# Varying a nanobody against a Streptomyces META domain-containing protein

The nanobody covered a patch of helix, strands and loops on its target, a META domain-containing protein from Streptomyces. This surface was largely polar, with arginines, threonines and acidic residues among a few hydrophobic side chains.

Target sequence: MSVPQPVTGVDWRVDSLTVGDTTRHAPAVARLRIDADGKAAGNLGCNQFSARVTVHGDHLTFGDLRTTRMACAPDRMDFERALSRALTTGTLLAKADDGKLTLTDGAGDRIQLSRGTPG

Starting nanobody: EVQLVESGGGVVQPGGSLRLSCAASGFTISDYYMYWYRQAAGIERELIARIEDSGSTKYVDSVKGRFTISRDNSENTMYLQMNSLRAEDTGLYYCAKFTEDPESYTYGFIWGQGTLVTVSS

Backbone model:
């Protein structure tokens, strides 16, 4: 029997990003935490970030995404841009189960994450 | 300076058509993902369509088969052809560009002012 999985207060590791038919594996440093106070933070693959997040049930909307100013290799920067786009493109449907989280937008793109800590 | 100016909104009857335009300046439109969003009263903006730098297009289910996003790179302009319009399509329509601001290093969207579409009998 699965236990309800909270979305907020969890340090999520980003595993992959799917845009259209293409899935990219995330850099190991890519992380996302969503706090109940409407803030999100983590690492986009190169830069740390902060953002505002609005939570309505299982729907999330990210905005005001700000980052540090590191320069990384092109593949890391490409992943960071793609993840930033996916997070901020619109309202995301969050499904969390068995230590996994999937964020899906209305166009069918998805971000797949897993718990970074024991849960 | 990056600017997006929408036009083409208006009042139409259900089943009608409209073509929205988004004139872009300060950047080359084909270098970026470009988007159409809409906002009905009392609701957050929702994505409707995007056109990728490759030219590939994606649509949310509620508009598939009715709306077509396109661009004319020589005019640096994006379009949204809206057919078979319904009352629930009423709203303020925005074009948007995903961007990085080198000075603040912020990922986000730059928005136009919006153009109003009203579908009513």

Numbering is sequential along each chain, rather than by an antibody scheme, and residues belong to the binder unless marked as the target's.

Initially, Y33, Y35, Y37, F98, E100 and F109 lay along the target's helical stretch from R81 to T89. In CDR3, Y107 sat between that helix and a strand, while Y105 covered target T67 to R69. In CDR2, R50 paired with target D109.

All structures and binding effects here were computed, so experiments might show otherwise. Each step was compared with the template, meaning the best design so far, and only changes from steps predicted to be beneficial were carried forward.

## 1. T106Y/F109S

T106Y/F109S, both in CDR3, was predicted to be strongly deleterious. T106 had only grazed target L65 and R66, whereas F109 had rested on target T88 and T89. The variant could not be placed reliably. Lost packing at 109 or added bulk at 106 could have been responsible.

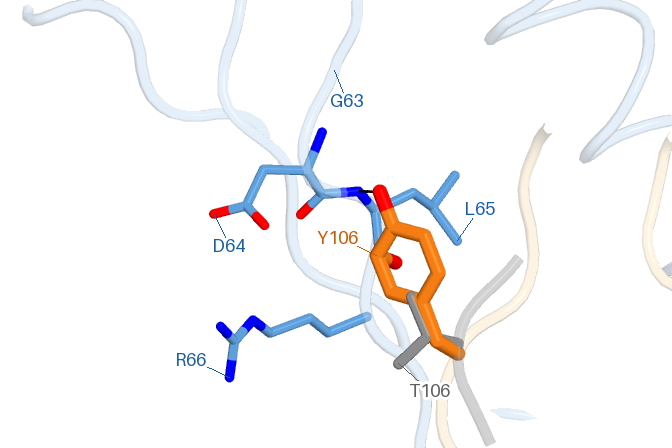
T106Y near target L65 and R66, with the old side chain gray, the new one orange and target residues blue. Dashes in these pictures mark polar contacts in a single prediction; the text counts only contacts that most of the models share.

## 2. Y105I

Y105I was also predicted to be strongly deleterious. The tyrosine had lain against target T67, T68 and R69, and no dependable pose emerged with isoleucine. A side chain branching so near the backbone may have suited this part of CDR3 poorly.

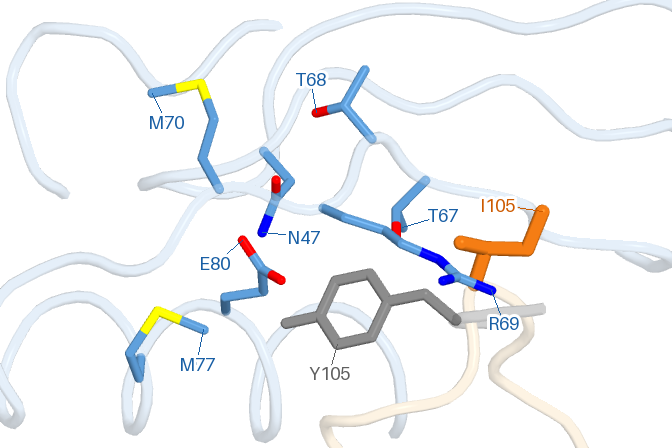
Y105I beside target T67, T68 and R69.

## 3. R50H

For R50H, the prediction was highly deleterious. R50 had formed a salt bridge with target D109. Histidine, shorter and mostly uncharged, probably could not replace it, though the variant's placement was uncertain.

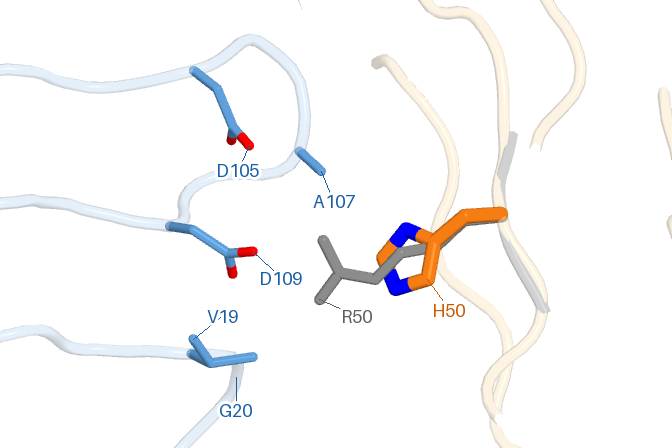
R50H, laid onto the template's pose, near target D109.

## 4. Y105S/Y107E

Y105S/Y107E had a large deleterious effect in the prediction, leaving no trustworthy pose. Y107 had nestled among target L44, L65, T67, E80, R81 and S84, hydrogen-bonding to E80. Glutamate might repel that acidic partner, but the ring at 105 was lost too.

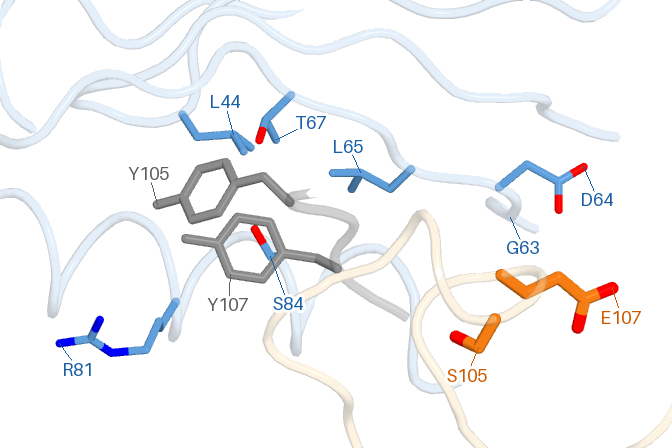
Y105S/Y107E, overlaid on the template's pose, with target L65, T67 and R81.

## 5. E103Q/Y107V

E103Q/Y107V was predicted to be deleterious. E103, in CDR3, had merely brushed target R69, so the loss of the well-packed Y107 seemed the likelier cause. With paired changes and no reliable structure, this remained an inference.

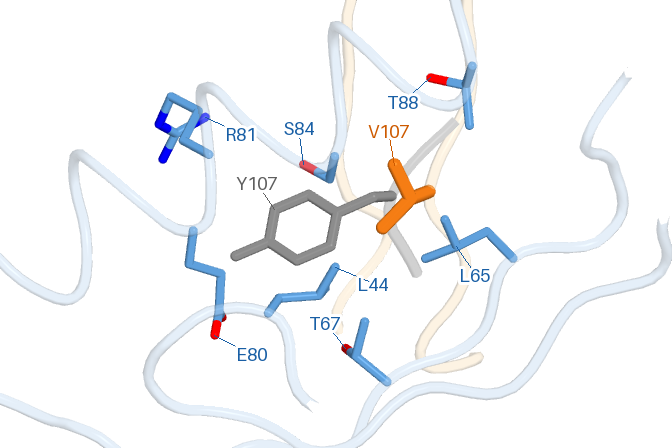
Y107V among target L44, L65 and E80.

## 6. R50Y

R50Y was modelled as strongly deleterious, and its contacts could not be assigned. Tyrosine is large but lacks a positive charge for target D109. Like histidine, it suggested that bulk could not substitute for the salt bridge.

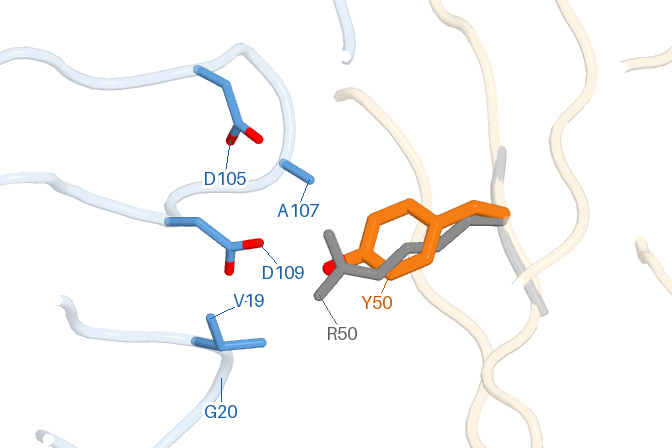
R50Y, placed on the template's pose, near target A107 and D109.

## 7. F98R

A severely deleterious effect was predicted for F98R. This CDR3 ring had leaned on target S84 and R85. No convincing complex emerged, perhaps because the change put one positive charge against another.

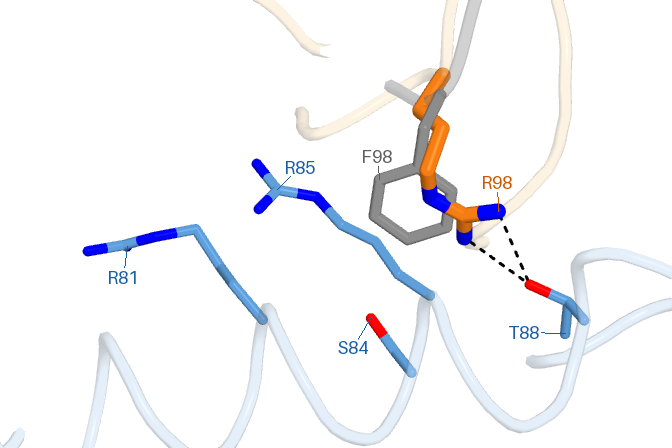
F98R facing target S84 and R85.

## 8. Y105L/F109S

Y105L/F109S was computed to be strongly deleterious. It removed one ring from target T67 to R69 and another from target T88 and T89, leaving the pose unresolved. F109S had now appeared in two unfavorable pairs, but never alone.

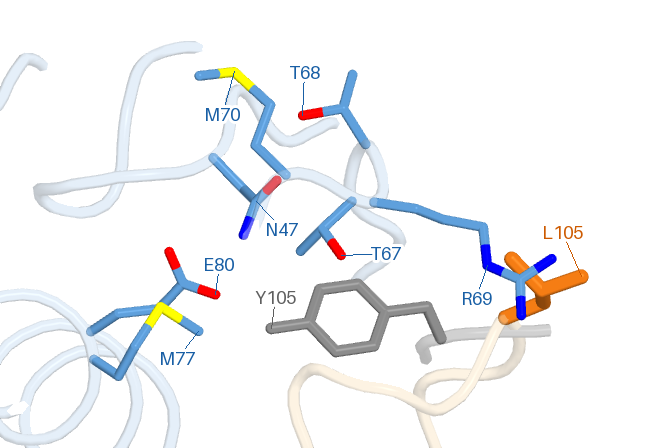
Y105L, superimposed on the template's pose, beside target T67 to R69.

## 9. Y33V/Y107N

The prediction for Y33V/Y107N was again highly deleterious. Y33, in CDR1, had touched target R85, while Y107 had spanned helix and strand. Both replacements were smaller and may have left gaps, although no reliable pose showed this.

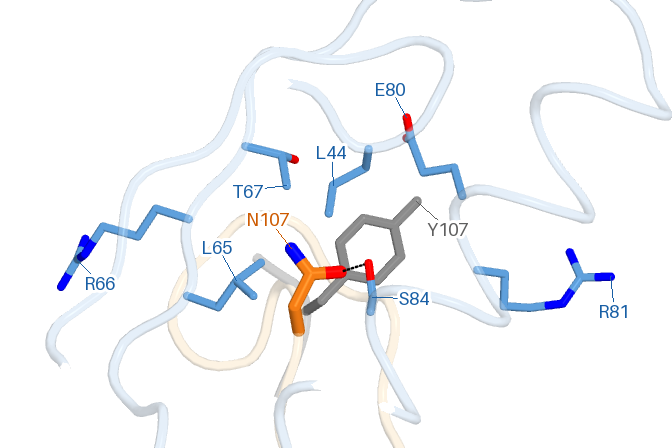
Y107N near target L65, T67 and E80.

## 10. Y33F/R50T

Y33F/R50T was predicted to be strongly deleterious, with no clear docking position. Phenylalanine retained a ring that could meet target R85, whereas threonine could not form a salt bridge with target D109. The earlier single changes at 50 made R50T the likelier cause.

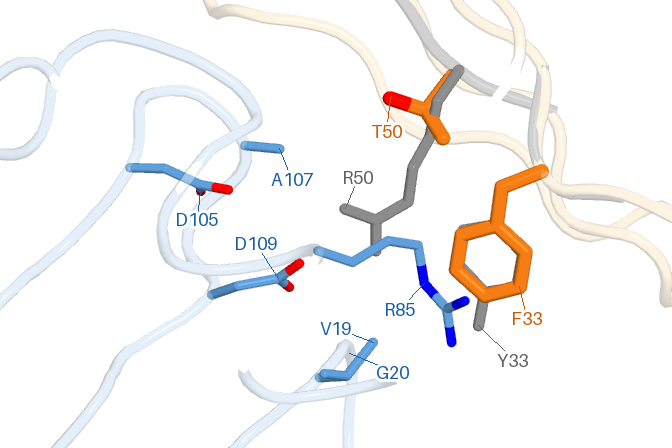
Y33F/R50T, laid onto the template's pose, with target R85 and D109.

## 11. Y107F

Y107F was modelled as severely deleterious, and the pose became uncertain. This change removed only the hydroxyl, isolating the group suited to hydrogen-bond with target E80. That bond probably mattered greatly, since the ring alone did not suffice.

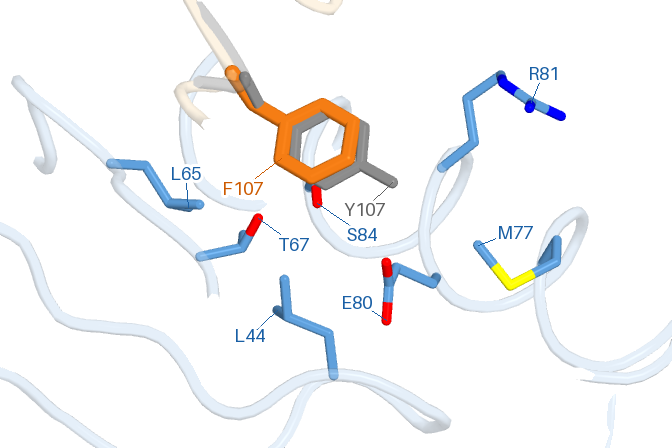
Y107F beside target L44, L65 and E80.

## 12. F98D/Y107L

F98D/Y107L gave a strongly deleterious prediction. It took away the ring against target S84 and R85 along with the tyrosine bonded to target E80. No credible pose remained to separate these losses, and the starting design was still the template.

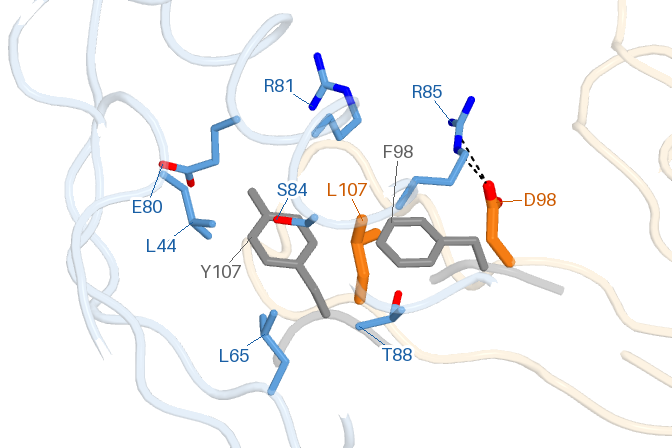
F98D/Y107L with target E80, S84 and R85.

## 13. Y33W

Y33W was predicted to be beneficial and entered the template. Tryptophan kept the packing against target R85 and also reached target V19. Its broader ring probably helped by covering the hydrophobic valine while staying against the arginine. Elsewhere, T106 settled onto target R66.

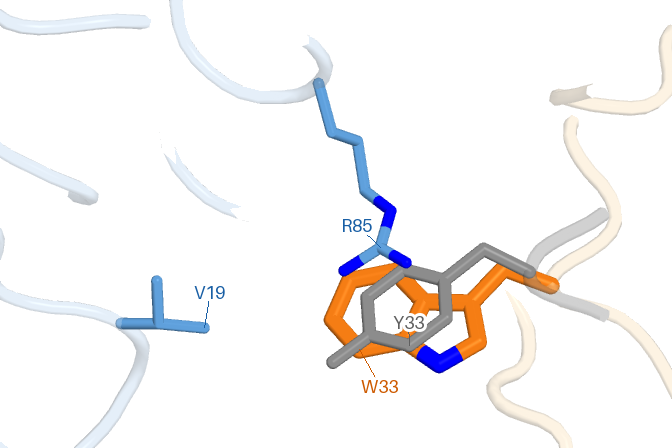
Y33W with target V19 and R85.

## 14. F98W/Y107H

Against the W33 template, F98W/Y107H was predicted to be strongly deleterious. The variant had no dependable placement. Tryptophan may have crowded target S84 and R85, or histidine may have fallen short of target E80; keeping both positions aromatic was not enough.

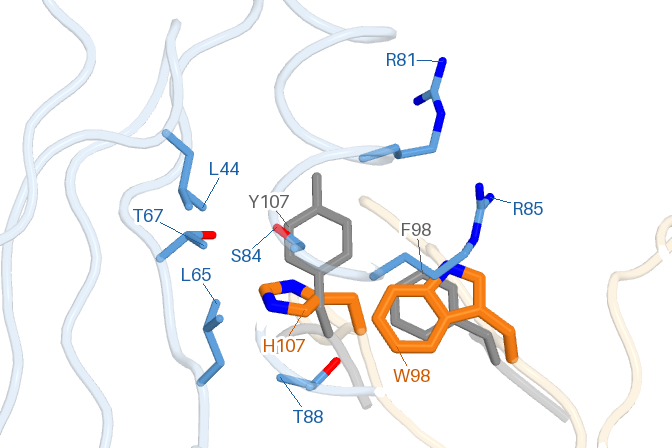
F98W/Y107H, overlaid on the template's pose, near target L65, S84 and R85.

## 15. K58R/Y105G

K58R/Y105G had a beneficial predicted effect, and both changes were kept. In CDR2, K58 had only skimmed target G20 and A107, whereas R58 hydrogen-bonded to the backbone of target A107.

G105 gave up the tyrosine's packing and hydrogen bond with target R69 but preserved the backbone-to-backbone bond with target T67. The E103 backbone gained a bond to target R69. A ring at 105 was therefore dispensable here, perhaps because glycine let the loop adjust, although neither change could be credited alone.

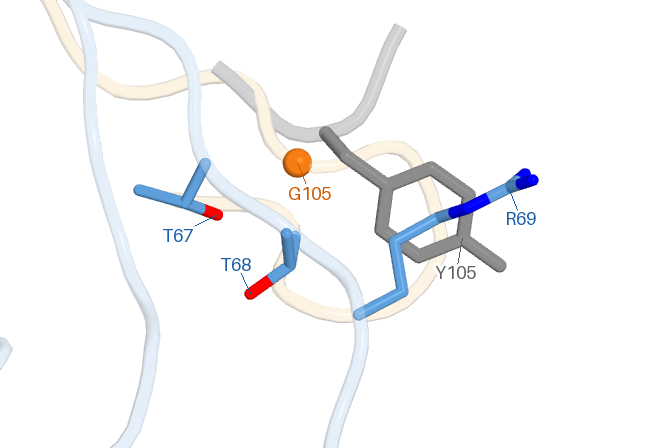
Y105G beside target T67, T68 and R69.

## 16. R58Y/Y107L

R58Y/Y107L was computed to be highly deleterious and was dropped. It removed the side chains that had hydrogen-bonded to target A107 and E80. The new contacts were uncertain, but step 11 suggested that losing the hydroxyl at 107 could suffice.

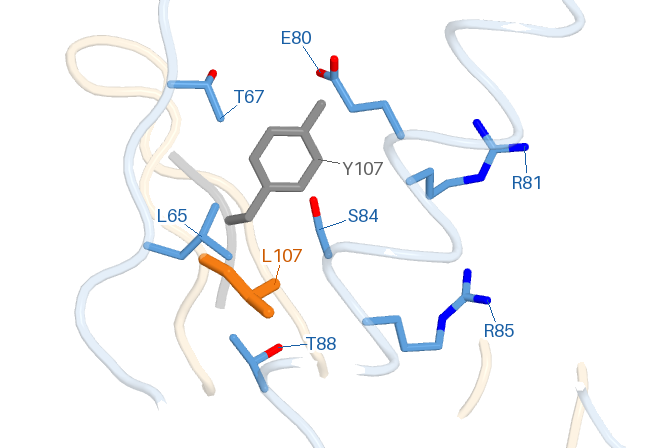
Y107L, placed on the template's pose, near target L65, E80 and S84.

## 17. G105V/Y107S

A large deleterious effect was predicted for G105V/Y107S, with no reliable pose. Valine, branched like the isoleucine of step 2, might have strained the backbone pairing with target T67. Serine offered a hydroxyl but was probably too short to reach target E80.

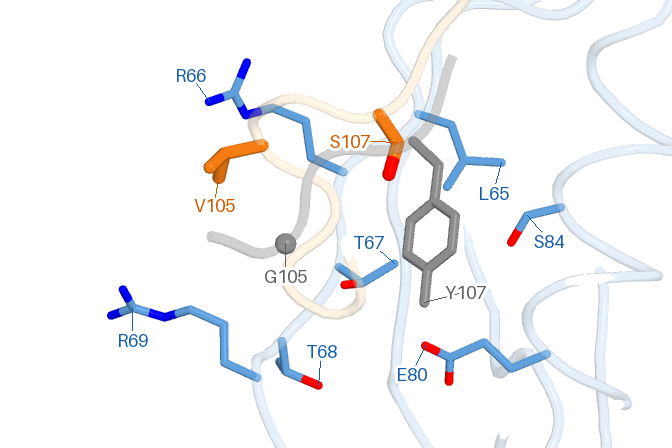
G105V/Y107S, superimposed on the template's pose, with target T67, R69 and E80.

## 18. F98D/F109L

F98D/F109L was predicted to be deleterious, so the template stood. D98 stayed against target R85 and formed a salt bridge with it, but lost the packing on target S84. L109 made no consistent contact where F109 had covered target T88 and T89.

Elsewhere, Y35 gained packing on target T89, and the S104 backbone bonded to target R69. These additions apparently did not repay the lost aromatic packing, perhaps because a surface salt bridge must compete with water.

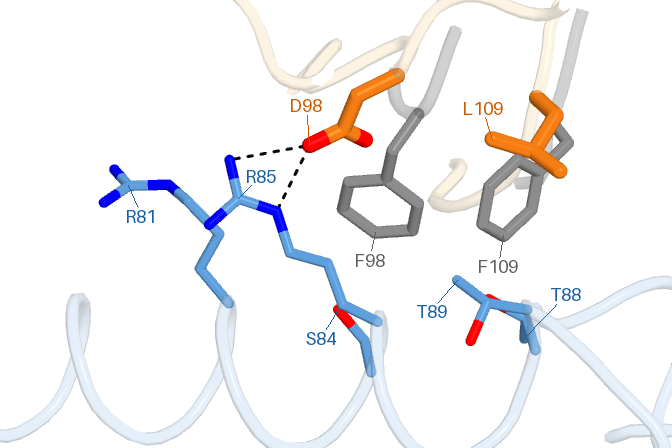
F98D/F109L along target S84, R85, T88 and T89.

## 19. E100Y/T106I

E100Y/T106I was predicted to be strongly beneficial, and both changes were retained. Y100 gave up the glutamate's packing and salt bridge with target R81 and only grazed target T67 to R69. I106 packed against target D64 and R66, where threonine had made little contact, and Y107 regained contact with target L44.

Isoleucine favors an extended backbone and can cover the nonpolar parts of charged side chains, so it may have seated CDR3 better along the target strand. Its contribution was not isolated, however, and the contacts did not explain any benefit from Y100.

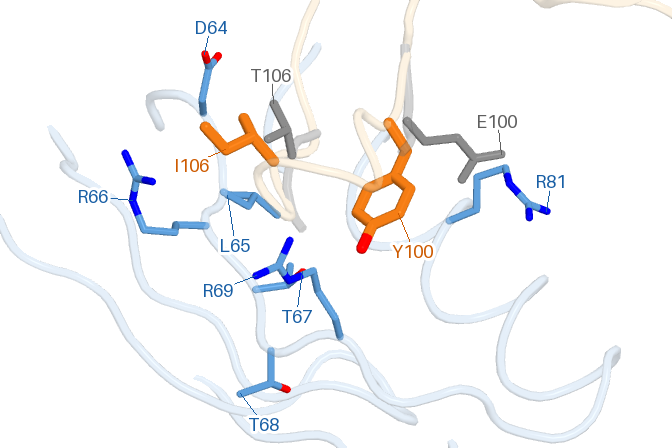
E100Y/T106I with target D64, R66, R69 and R81.

## The best design and what the target wants

The best design carried Y33W/K58R/E100Y/Y105G/T106I. Together these changes were predicted to be strongly beneficial relative to the start, and the interface was modelled with confidence.

Final nanobody: EVQLVESGGGVVQPGGSLRLSCAASGFTISDYWMYWYRQAAGIERELIARIEDSGSTRYVDSVKGRFTISRDNSENTMYLQMNSLRAEDTGLYYCAKFTYDPESGIYGFIWGQGTLVTVSS

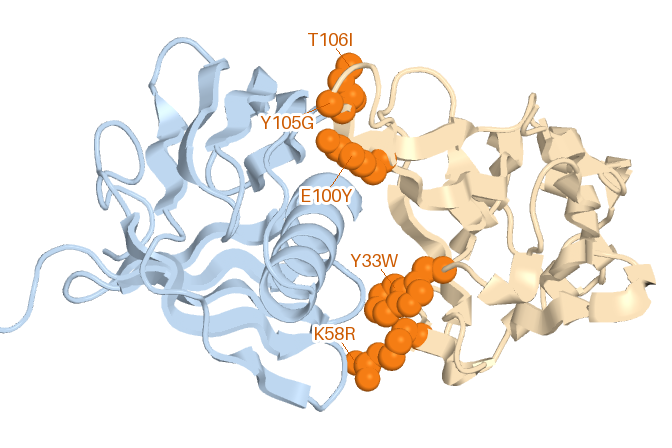
The whole final complex, with the target pale blue, the binder pale orange and side chains that differ from the start as orange spheres.

The predictions favored an interface built around tyrosine at 107, which packed between helix and strand, paired its backbone with target L65 and hydrogen-bonded to target E80. They also favored arginine at 50 opposite target D109, phenylalanines at 98 and 109 along the helix, and tryptophan at 33 across target V19 and R85. Arginine at 58 with glycine at 105, and tyrosine at 100 with isoleucine at 106, were supported only as pairs. Framework contacts, including Y37 with target T89 and E44 with target T61, went untested.

The predictions argued against replacing Y107, even with phenylalanine, removing the arginine at 50, or placing arginine at 98 or isoleucine at 105. Giving up both rings at 98 and 109 was also disfavored, even when a new salt bridge formed.